Nanobody mutations against a Pelotomaculum heavy-metal-associated domain

A proline set within a helix was the most distinctive residue of the site, which also took in strand and loop residues. The target was a heavy-metal-associated domain-containing protein from Pelotomaculum, possibly a single domain of it, and the binder was a 125-residue nanobody. All structures and changes in binding were computed from modelled interfaces, and none was measured.

Target sequence: MDYLMHFKVEGLHDTDKVAMIKKELHTLQGVKDVQITGVDRVSITYDSTKVIPSQLTYLMRKLGVKTHSG

Starting nanobody: QVQLVESGGGLVQTGGSLRLSCAASGRTSSIPSEGWFRQAPGKEREFVSSIEFSEDIEFYANSVKGRFTISRDNAKNTVYLQMNSLKAEDTAVYYCAAQRYDIYGHPLDEGADYWGQGTQVTVSS

Folding the sequences together gives this model.
């Protein structure tokens, strides 16, 4: 079952940061797509039978990515 | 104890919009996430959308992505579901749900601790 998850993230103008985010998220089996969908938004499509959102949020924090509360 | 009250349901034409509200009351300070499920006649209840409060992470079932938006007014203890581009298949009773404990990145499931009474959404052509 595929779900869509939106993160609010700062610094997405930095192409090296975007490349790192996409690379690291795709290391998780079950991540199907990672797109920059706004100036401060990353959208992840994932298979919920293979990966859970806490793995995704942990990885984003490990990369030093700030998230917005909205 | 937490109580959830839905509102905003109704009859709308295909392509139309509705906004559902879920007002929470009671001991709400420990609720880490709230969301929406729906059930059409003769079908199993299915996840629609949820929001995790610590980082405002939004989750959507694939069937509603791009059409529905979940949001929160923290001051009012209210979560909203903005439903756009409605289709006949969106016809269902929509339930607000919440858990007492952080589910850490999984959309709310049938294990939610609190449920509203439901609000009917009917999409007609």
């Amino acid at each position: 079952m595929d779900y869509l998850m939106h993160f609010k993230v700062e610094g997405l103008h930095d192409t090296d940061k975007v490349a790192m985010i996409k690379k690291e998220l795709h290391t998780l089996q079950g991540v199907k797509d990672v797109q920059i969908t706004g100036v401060d938004r990353v959208s992840i499509t994932y298979d919920s039978t293979k990966v859970i959102p806490s793995q995704l949020t942990y990885l984003m924090r490990k990369l030093g990515v700030k998230t917005h509360s909205g | 104890q937490v109580q959830l009250v839905e509102s905003g349901g109704g009859l709308v034409q295909t392509g139309g919009s509705l906004r559902l509200s879920c007002a929470a009351s009671g001991r709400t300070s420990s609720i880490p996430s709230e969301g929406w499920f729906r059930q059409a006649p003769g079908k199993e209840r299915e996840f629609v959308s949820s929001i995790e409060f610590s980082e405002d992470i939004e989750f959507y079932a694939n069937s509603v992505k791009g059409r529905f938006t979940i949001s929160r007014d923290n001051a009012k203890n209210t979560v909203y579901l903005q439903m756009n581009s409605l289709k006949a298949e969106d016809t269902a009773v929509y339930y607000c749900a919440a858990q007492r404990y952080d589910i850490y990145g999984h959309p709310l499931d049938e294990g939610a601790d609190y449920w509203g009474q439901g609000t009917q959404v009917t999409v007609s052509s």

Numbering ran sequentially along each chain, without an antibody scheme. Each step mutated the nanobody and was compared with the working design, the best up to that point. The starting nanobody, which had no reliably predicted binding position, was the first working design.

The first step, leucine 108 to proline in CDR3, was disfavored by the calculation. Proline restricts a loop's backbone, but neither version settled on the target, so no contact explained the result.

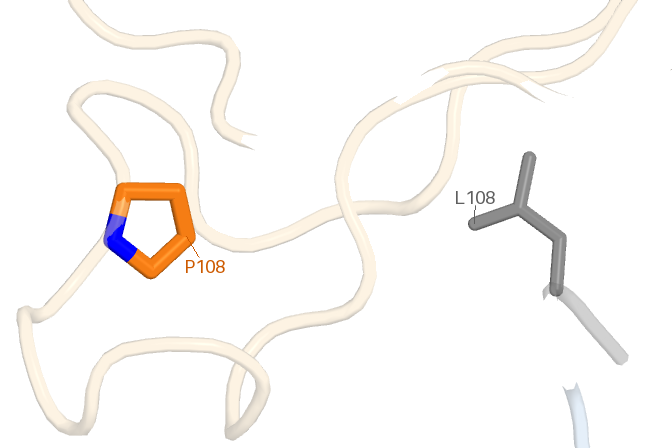
Leucine 108 to proline, with no target residue near enough to draw; close-ups show old side chains in gray, new ones in orange and target residues in blue. In every panel, a dashed line is a polar contact in that particular model; a bond that most other predictions lack is treated as absent in the text.

Combining glutamate 55 to arginine, isoleucine 57 to phenylalanine and phenylalanine 59 to histidine in CDR2 with glycine 105 to aspartate in CDR3 was expected to reduce affinity. Charge and bulk changed together, and the placement stayed uncertain, so no single mutation could be blamed.

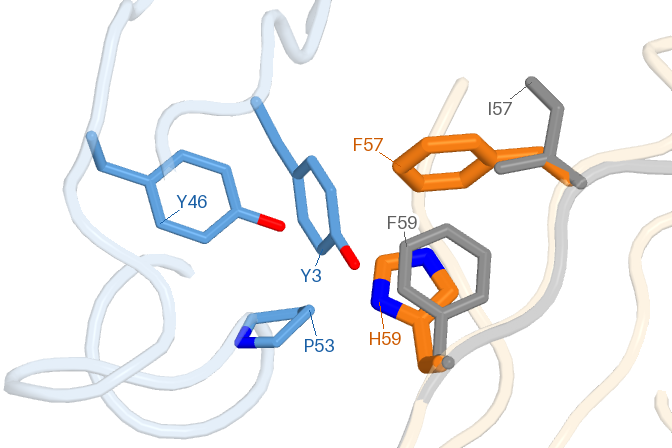
Phenylalanine 59 to histidine and isoleucine 57 to phenylalanine, with target Tyr3, Tyr46 and Pro53.

Tyrosine 104 to glutamine, in CDR3, was disfavored by the calculation. A flexible polar amide replaced the aromatic ring, with no dependable contacts for either to account for the loss.

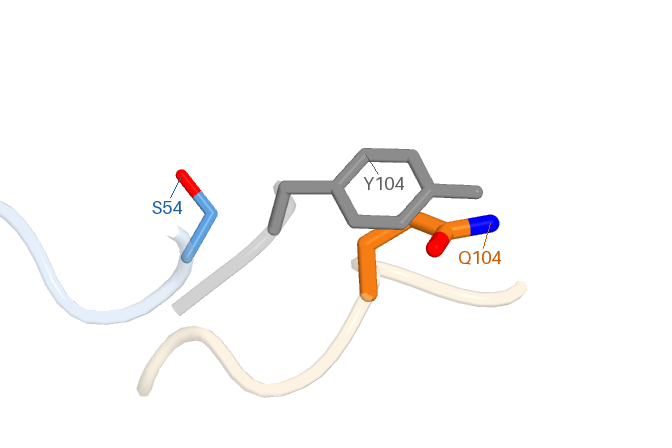
Tyrosine 104 to glutamine, with target Ser54.

Serine 54 to lysine, glutamate 58 to glutamine and phenylalanine 59 to tyrosine in CDR2, together with proline 107 to leucine in CDR3, were expected to reduce affinity. The set made CDR2 more positive, but the nanobody still lacked a defined position and the cause was unresolved.

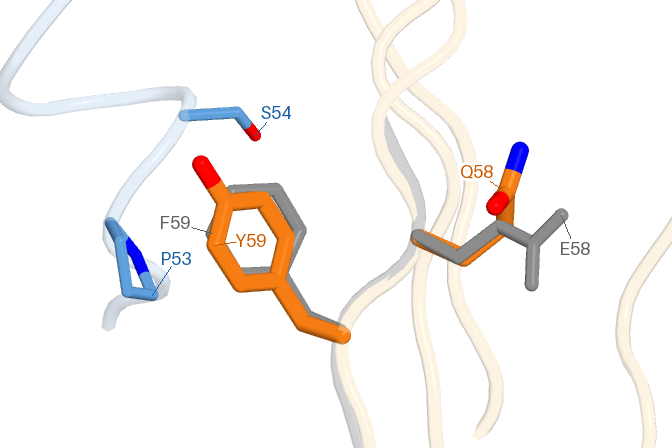
Phenylalanine 59 to tyrosine and glutamate 58 to glutamine, with target Pro53 and Ser54.

The next step joined phenylalanine 53 to leucine in CDR2 with tyrosine 104 to leucine, histidine 106 to proline and proline 107 to leucine in CDR3, and was strongly favored by the calculation. A well-defined complex appeared, in which the nanobody's Leu104 lay against target Pro53 and its Pro106 against target Tyr3. Its Leu53 and Leu107 made no lasting contact. Leucine suits the nonpolar ring of a proline, and proline often stacks on aromatic rings, so these pairings may have helped, although no mutation could be credited alone. All four entered the working design.

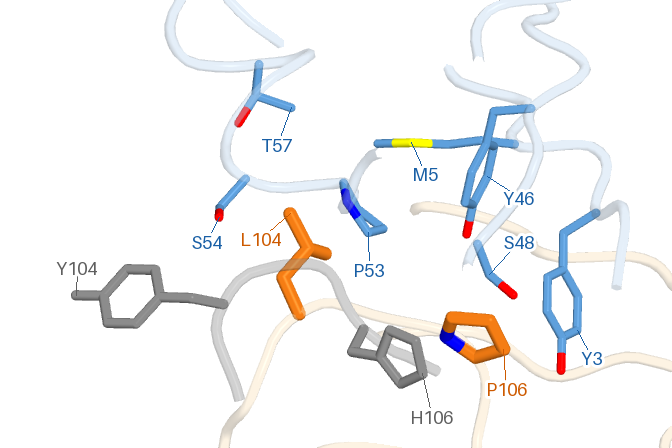
Tyrosine 104 to leucine and histidine 106 to proline, with target residues including Tyr3, Tyr46, Pro53 and Thr57.

Phenylalanine 59 to tyrosine, now made alone, was expected to reduce affinity sharply. The CDR2 phenylalanine had rested on target Met5 and Pro53, whereas the variant could not be placed reliably. The added hydroxyl probably fitted poorly against these nonpolar side chains.

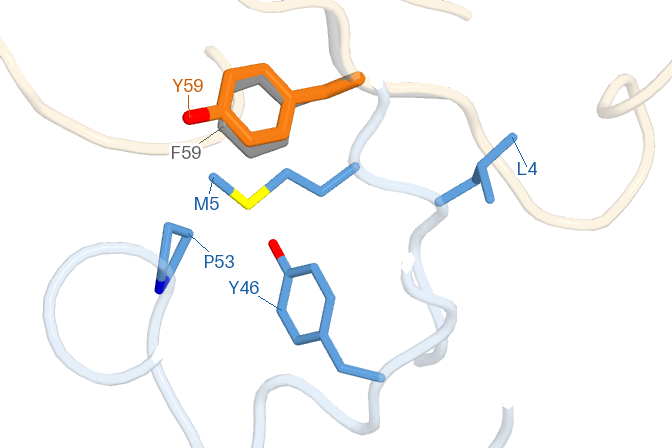
Phenylalanine 59 to tyrosine, with target Leu4, Met5, Tyr46 and Pro53.

Glutamate 55 to tyrosine, aspartate 56 to glutamate, phenylalanine 59 to tryptophan and leucine 104 to methionine were, as a group, strongly disfavored by the calculation. In the working design, Glu55 had hydrogen-bonded to target Thr67 and Asp56 to the backbone of target Gly70. The nanobody's Phe59 had covered target Met5 and Pro53, and its Leu104 had also met that proline. With all these side chains reshaped, the defined complex disappeared, and any of them could have been responsible.

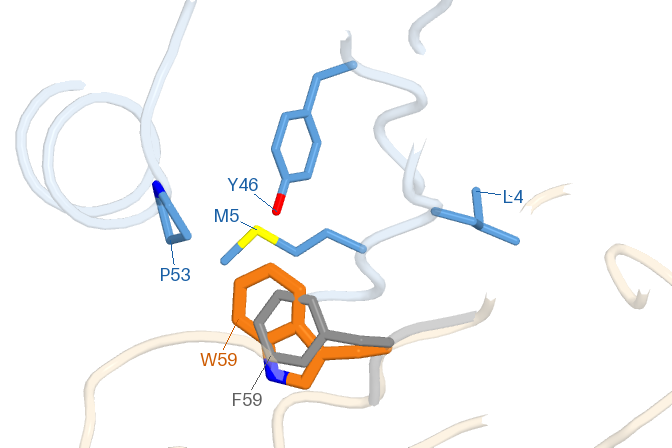
Phenylalanine 59 to tryptophan, with target Leu4, Met5, Tyr46 and Pro53.

Isoleucine 57 to phenylalanine on its own was expected to reduce affinity greatly. The CDR2 isoleucine had nestled against target Met5 and Phe7, and the variant had no dependable placement. Both side chains are hydrophobic, which suggested that the ring had the wrong size or shape.

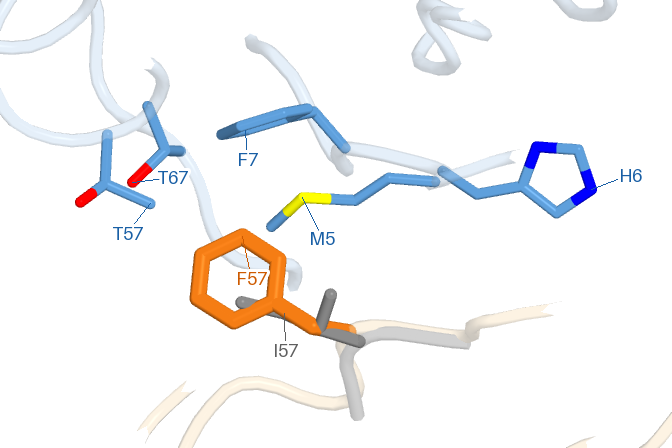
Isoleucine 57 to phenylalanine, with target Met5, His6, Phe7, Thr57 and Thr67.

Proline 106 to isoleucine was heavily disfavored by the calculation. The proline had sat against target Tyr3, and without it the binding position became uncertain. Isoleucine kept the nonpolar character but probably could not reproduce the compact ring or its restraint on CDR3.

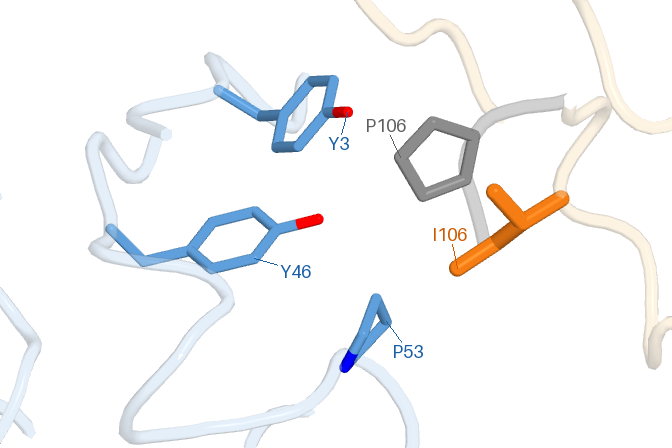
Proline 106 to isoleucine, with target Tyr3, Tyr46 and Pro53.

Glutamate 34 to isoleucine, in CDR1, was expected to enhance affinity greatly and was carried forward. Neither residue touched the target consistently, so contacts did not explain the gain. Exchanging a charge for a hydrophobic side chain may have improved packing within the nanobody and steadied its binding loops.

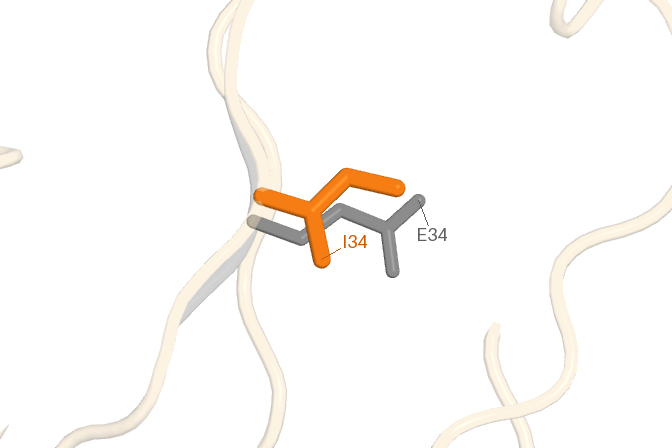
Glutamate 34 to isoleucine, with no target residue near enough to draw.

With proline 106 to leucine, affinity was expected to be much reduced. The proline's contact with target Tyr3 again gave way to an undefined complex. Together with the isoleucine result, this implied that hydrophobicity alone was insufficient here.

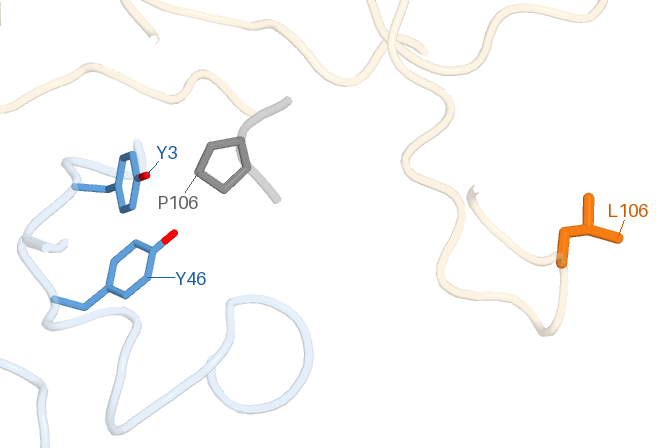
Proline 106 to leucine, with target Tyr3 and Tyr46.

Aspartate 56 to asparagine, in CDR2, was strongly disfavored by the calculation. The aspartate had lain against target Ser69 and hydrogen-bonded to the backbone of Gly70, at the end of the modelled target chain. The asparagine variant could not be positioned with confidence. Because the two side chains are nearly the same size, the negative charge was probably what mattered.

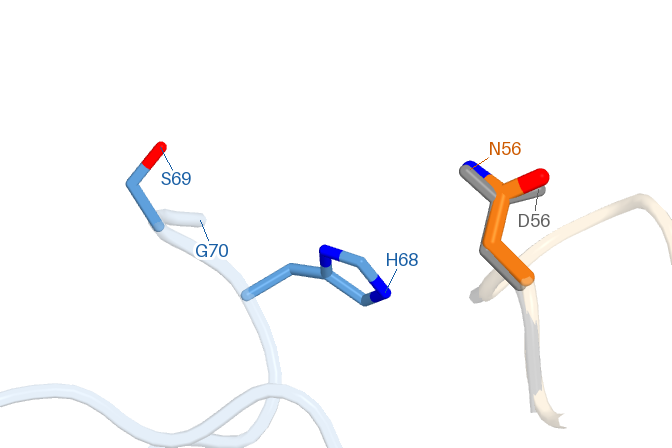
Aspartate 56 to asparagine, with target His68, Ser69 and Gly70.

For isoleucine 57 to leucine, the expected reduction in affinity was large. The isoleucine had fitted against target Met5 and Phe7, but its isomer gave no settled complex. Taken with the phenylalanine result, this suggested a need for isoleucine's particular shape, whose branch next to the backbone also suits an extended strand.

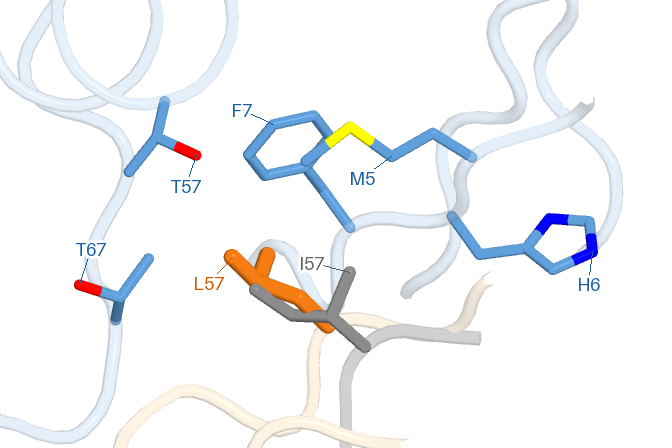
Isoleucine 57 to leucine, with target Met5, His6, Phe7, Thr57 and Thr67.

Leucine 108 to proline, repeated on the current working design, was favored by the calculation and retained. Neither side chain made steady contact with the target. The same mutation had been disfavored in the starting nanobody, so its value depended on context, and it may have stiffened a useful shape that only the remodelled CDR3 adopted.

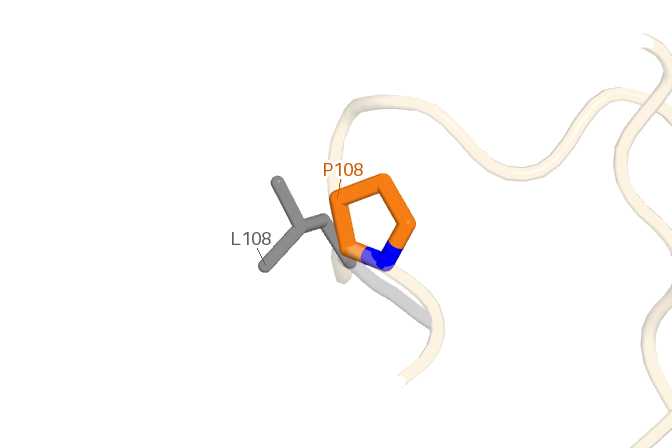
Leucine 108 to proline, with no target residue within drawing range.

Serine 29 to aspartate, in CDR1, was expected to leave affinity about the same and was not kept. The position stayed out of regular contact, so the new charge presumably faced solvent.

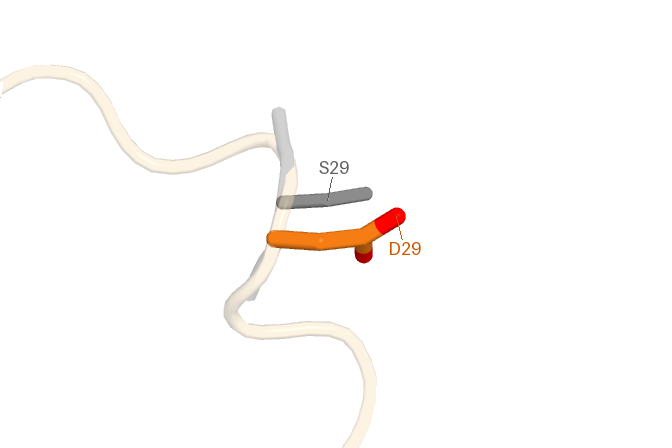
Serine 29 to aspartate, with no target residue near enough to draw.

Isoleucine 103 to tyrosine, in CDR3, was essentially neutral in the calculation and was not adopted. Neither residue engaged the target steadily. A backbone-to-backbone hydrogen bond appeared elsewhere, between the nanobody's Asn62 and target Asp2, but brought no net predicted gain.

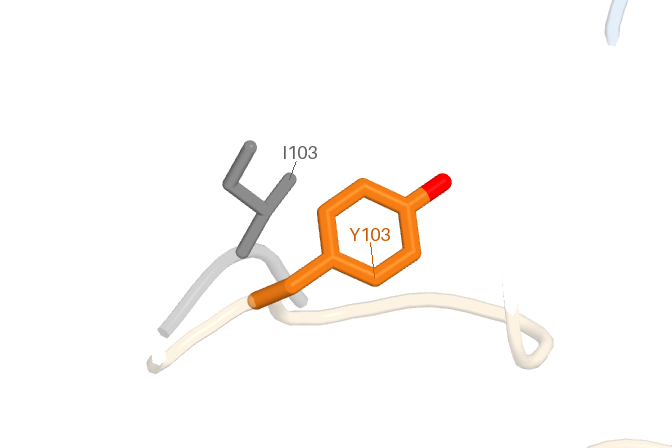
Isoleucine 103 to tyrosine, with no target residue near enough to draw.

Glutamate 55 to serine was expected to reduce affinity. The glutamate had hydrogen-bonded to target Thr67, whereas serine only brushed target His68 and Ser69. The shorter, uncharged side chain apparently could not reach the threonine.

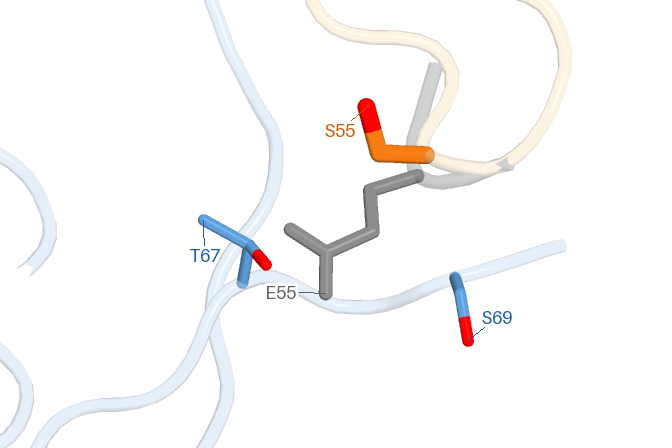
Glutamate 55 to serine, with target Thr67 and Ser69.

Aspartate 56 to threonine was strongly disfavored by the calculation. The hydrogen bond to the backbone of target Gly70 was lost, and threonine merely grazed target His6, Phe7 and Gly70. As with asparagine, a neutral polar group seemed a poor substitute for the carboxylate.

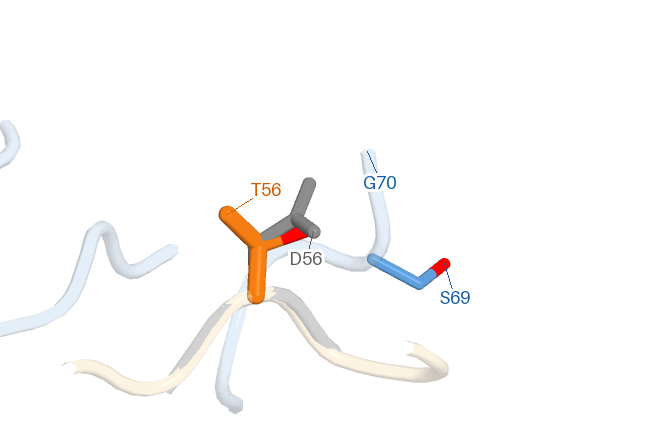
Aspartate 56 to threonine, with target Ser69 and Gly70.

The best design overall carried Ile34, Leu53, Leu104, Pro106, Leu107 and Pro108 as its changes from the start. It had a confidently predicted interface and was expected to have much higher affinity than the starting nanobody.

Final nanobody: QVQLVESGGGLVQTGGSLRLSCAASGRTSSIPSIGWFRQAPGKEREFVSSIELSEDIEFYANSVKGRFTISRDNAKNTVYLQMNSLKAEDTAVYYCAAQRYDILGPLPDEGADYWGQGTQVTVSS

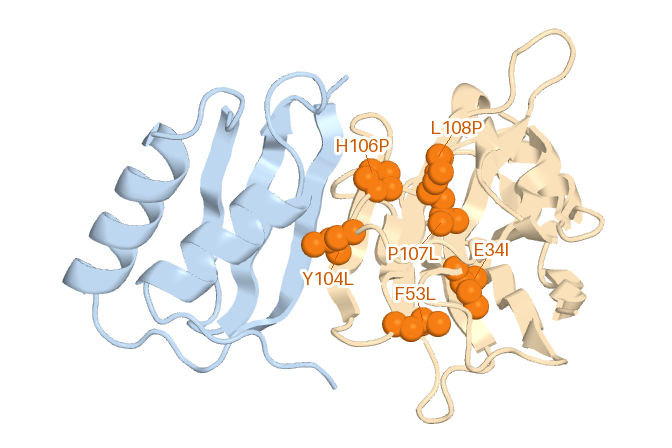
The final complex, with the target in pale blue, the nanobody in pale orange and side chains that differ from the start as orange spheres.

The predictions favored a binder that paired with the target's first strand. The nanobody's Glu58 and Tyr60 formed backbone hydrogen bonds with target His6 and Leu4, respectively. Its framework added Phe47 against target Tyr3, Asn62 against target Asp2, and Lys65, which lay on target Leu4 and hydrogen-bonded to Thr45. Closely fitted nonpolar side chains covered the adjoining surface: Ile57 on target Met5 and Phe7, Phe59 on target Met5 and Pro53, Leu104 on target Pro53 and Thr57, and Pro106 on target Tyr3. Acidic residues were preferred at the target's terminal loop, with Glu55 reaching target Thr67 and Asp56 the backbone of target Gly70.

The predictions argued against neutral replacements for those acids, a hydroxyl on the nanobody's Phe59, leucine or phenylalanine at its position 57, and open-chain aliphatic residues in place of its Pro106. Away from the contacts, they favored Ile34 and, once CDR3 had been remodelled, Pro108.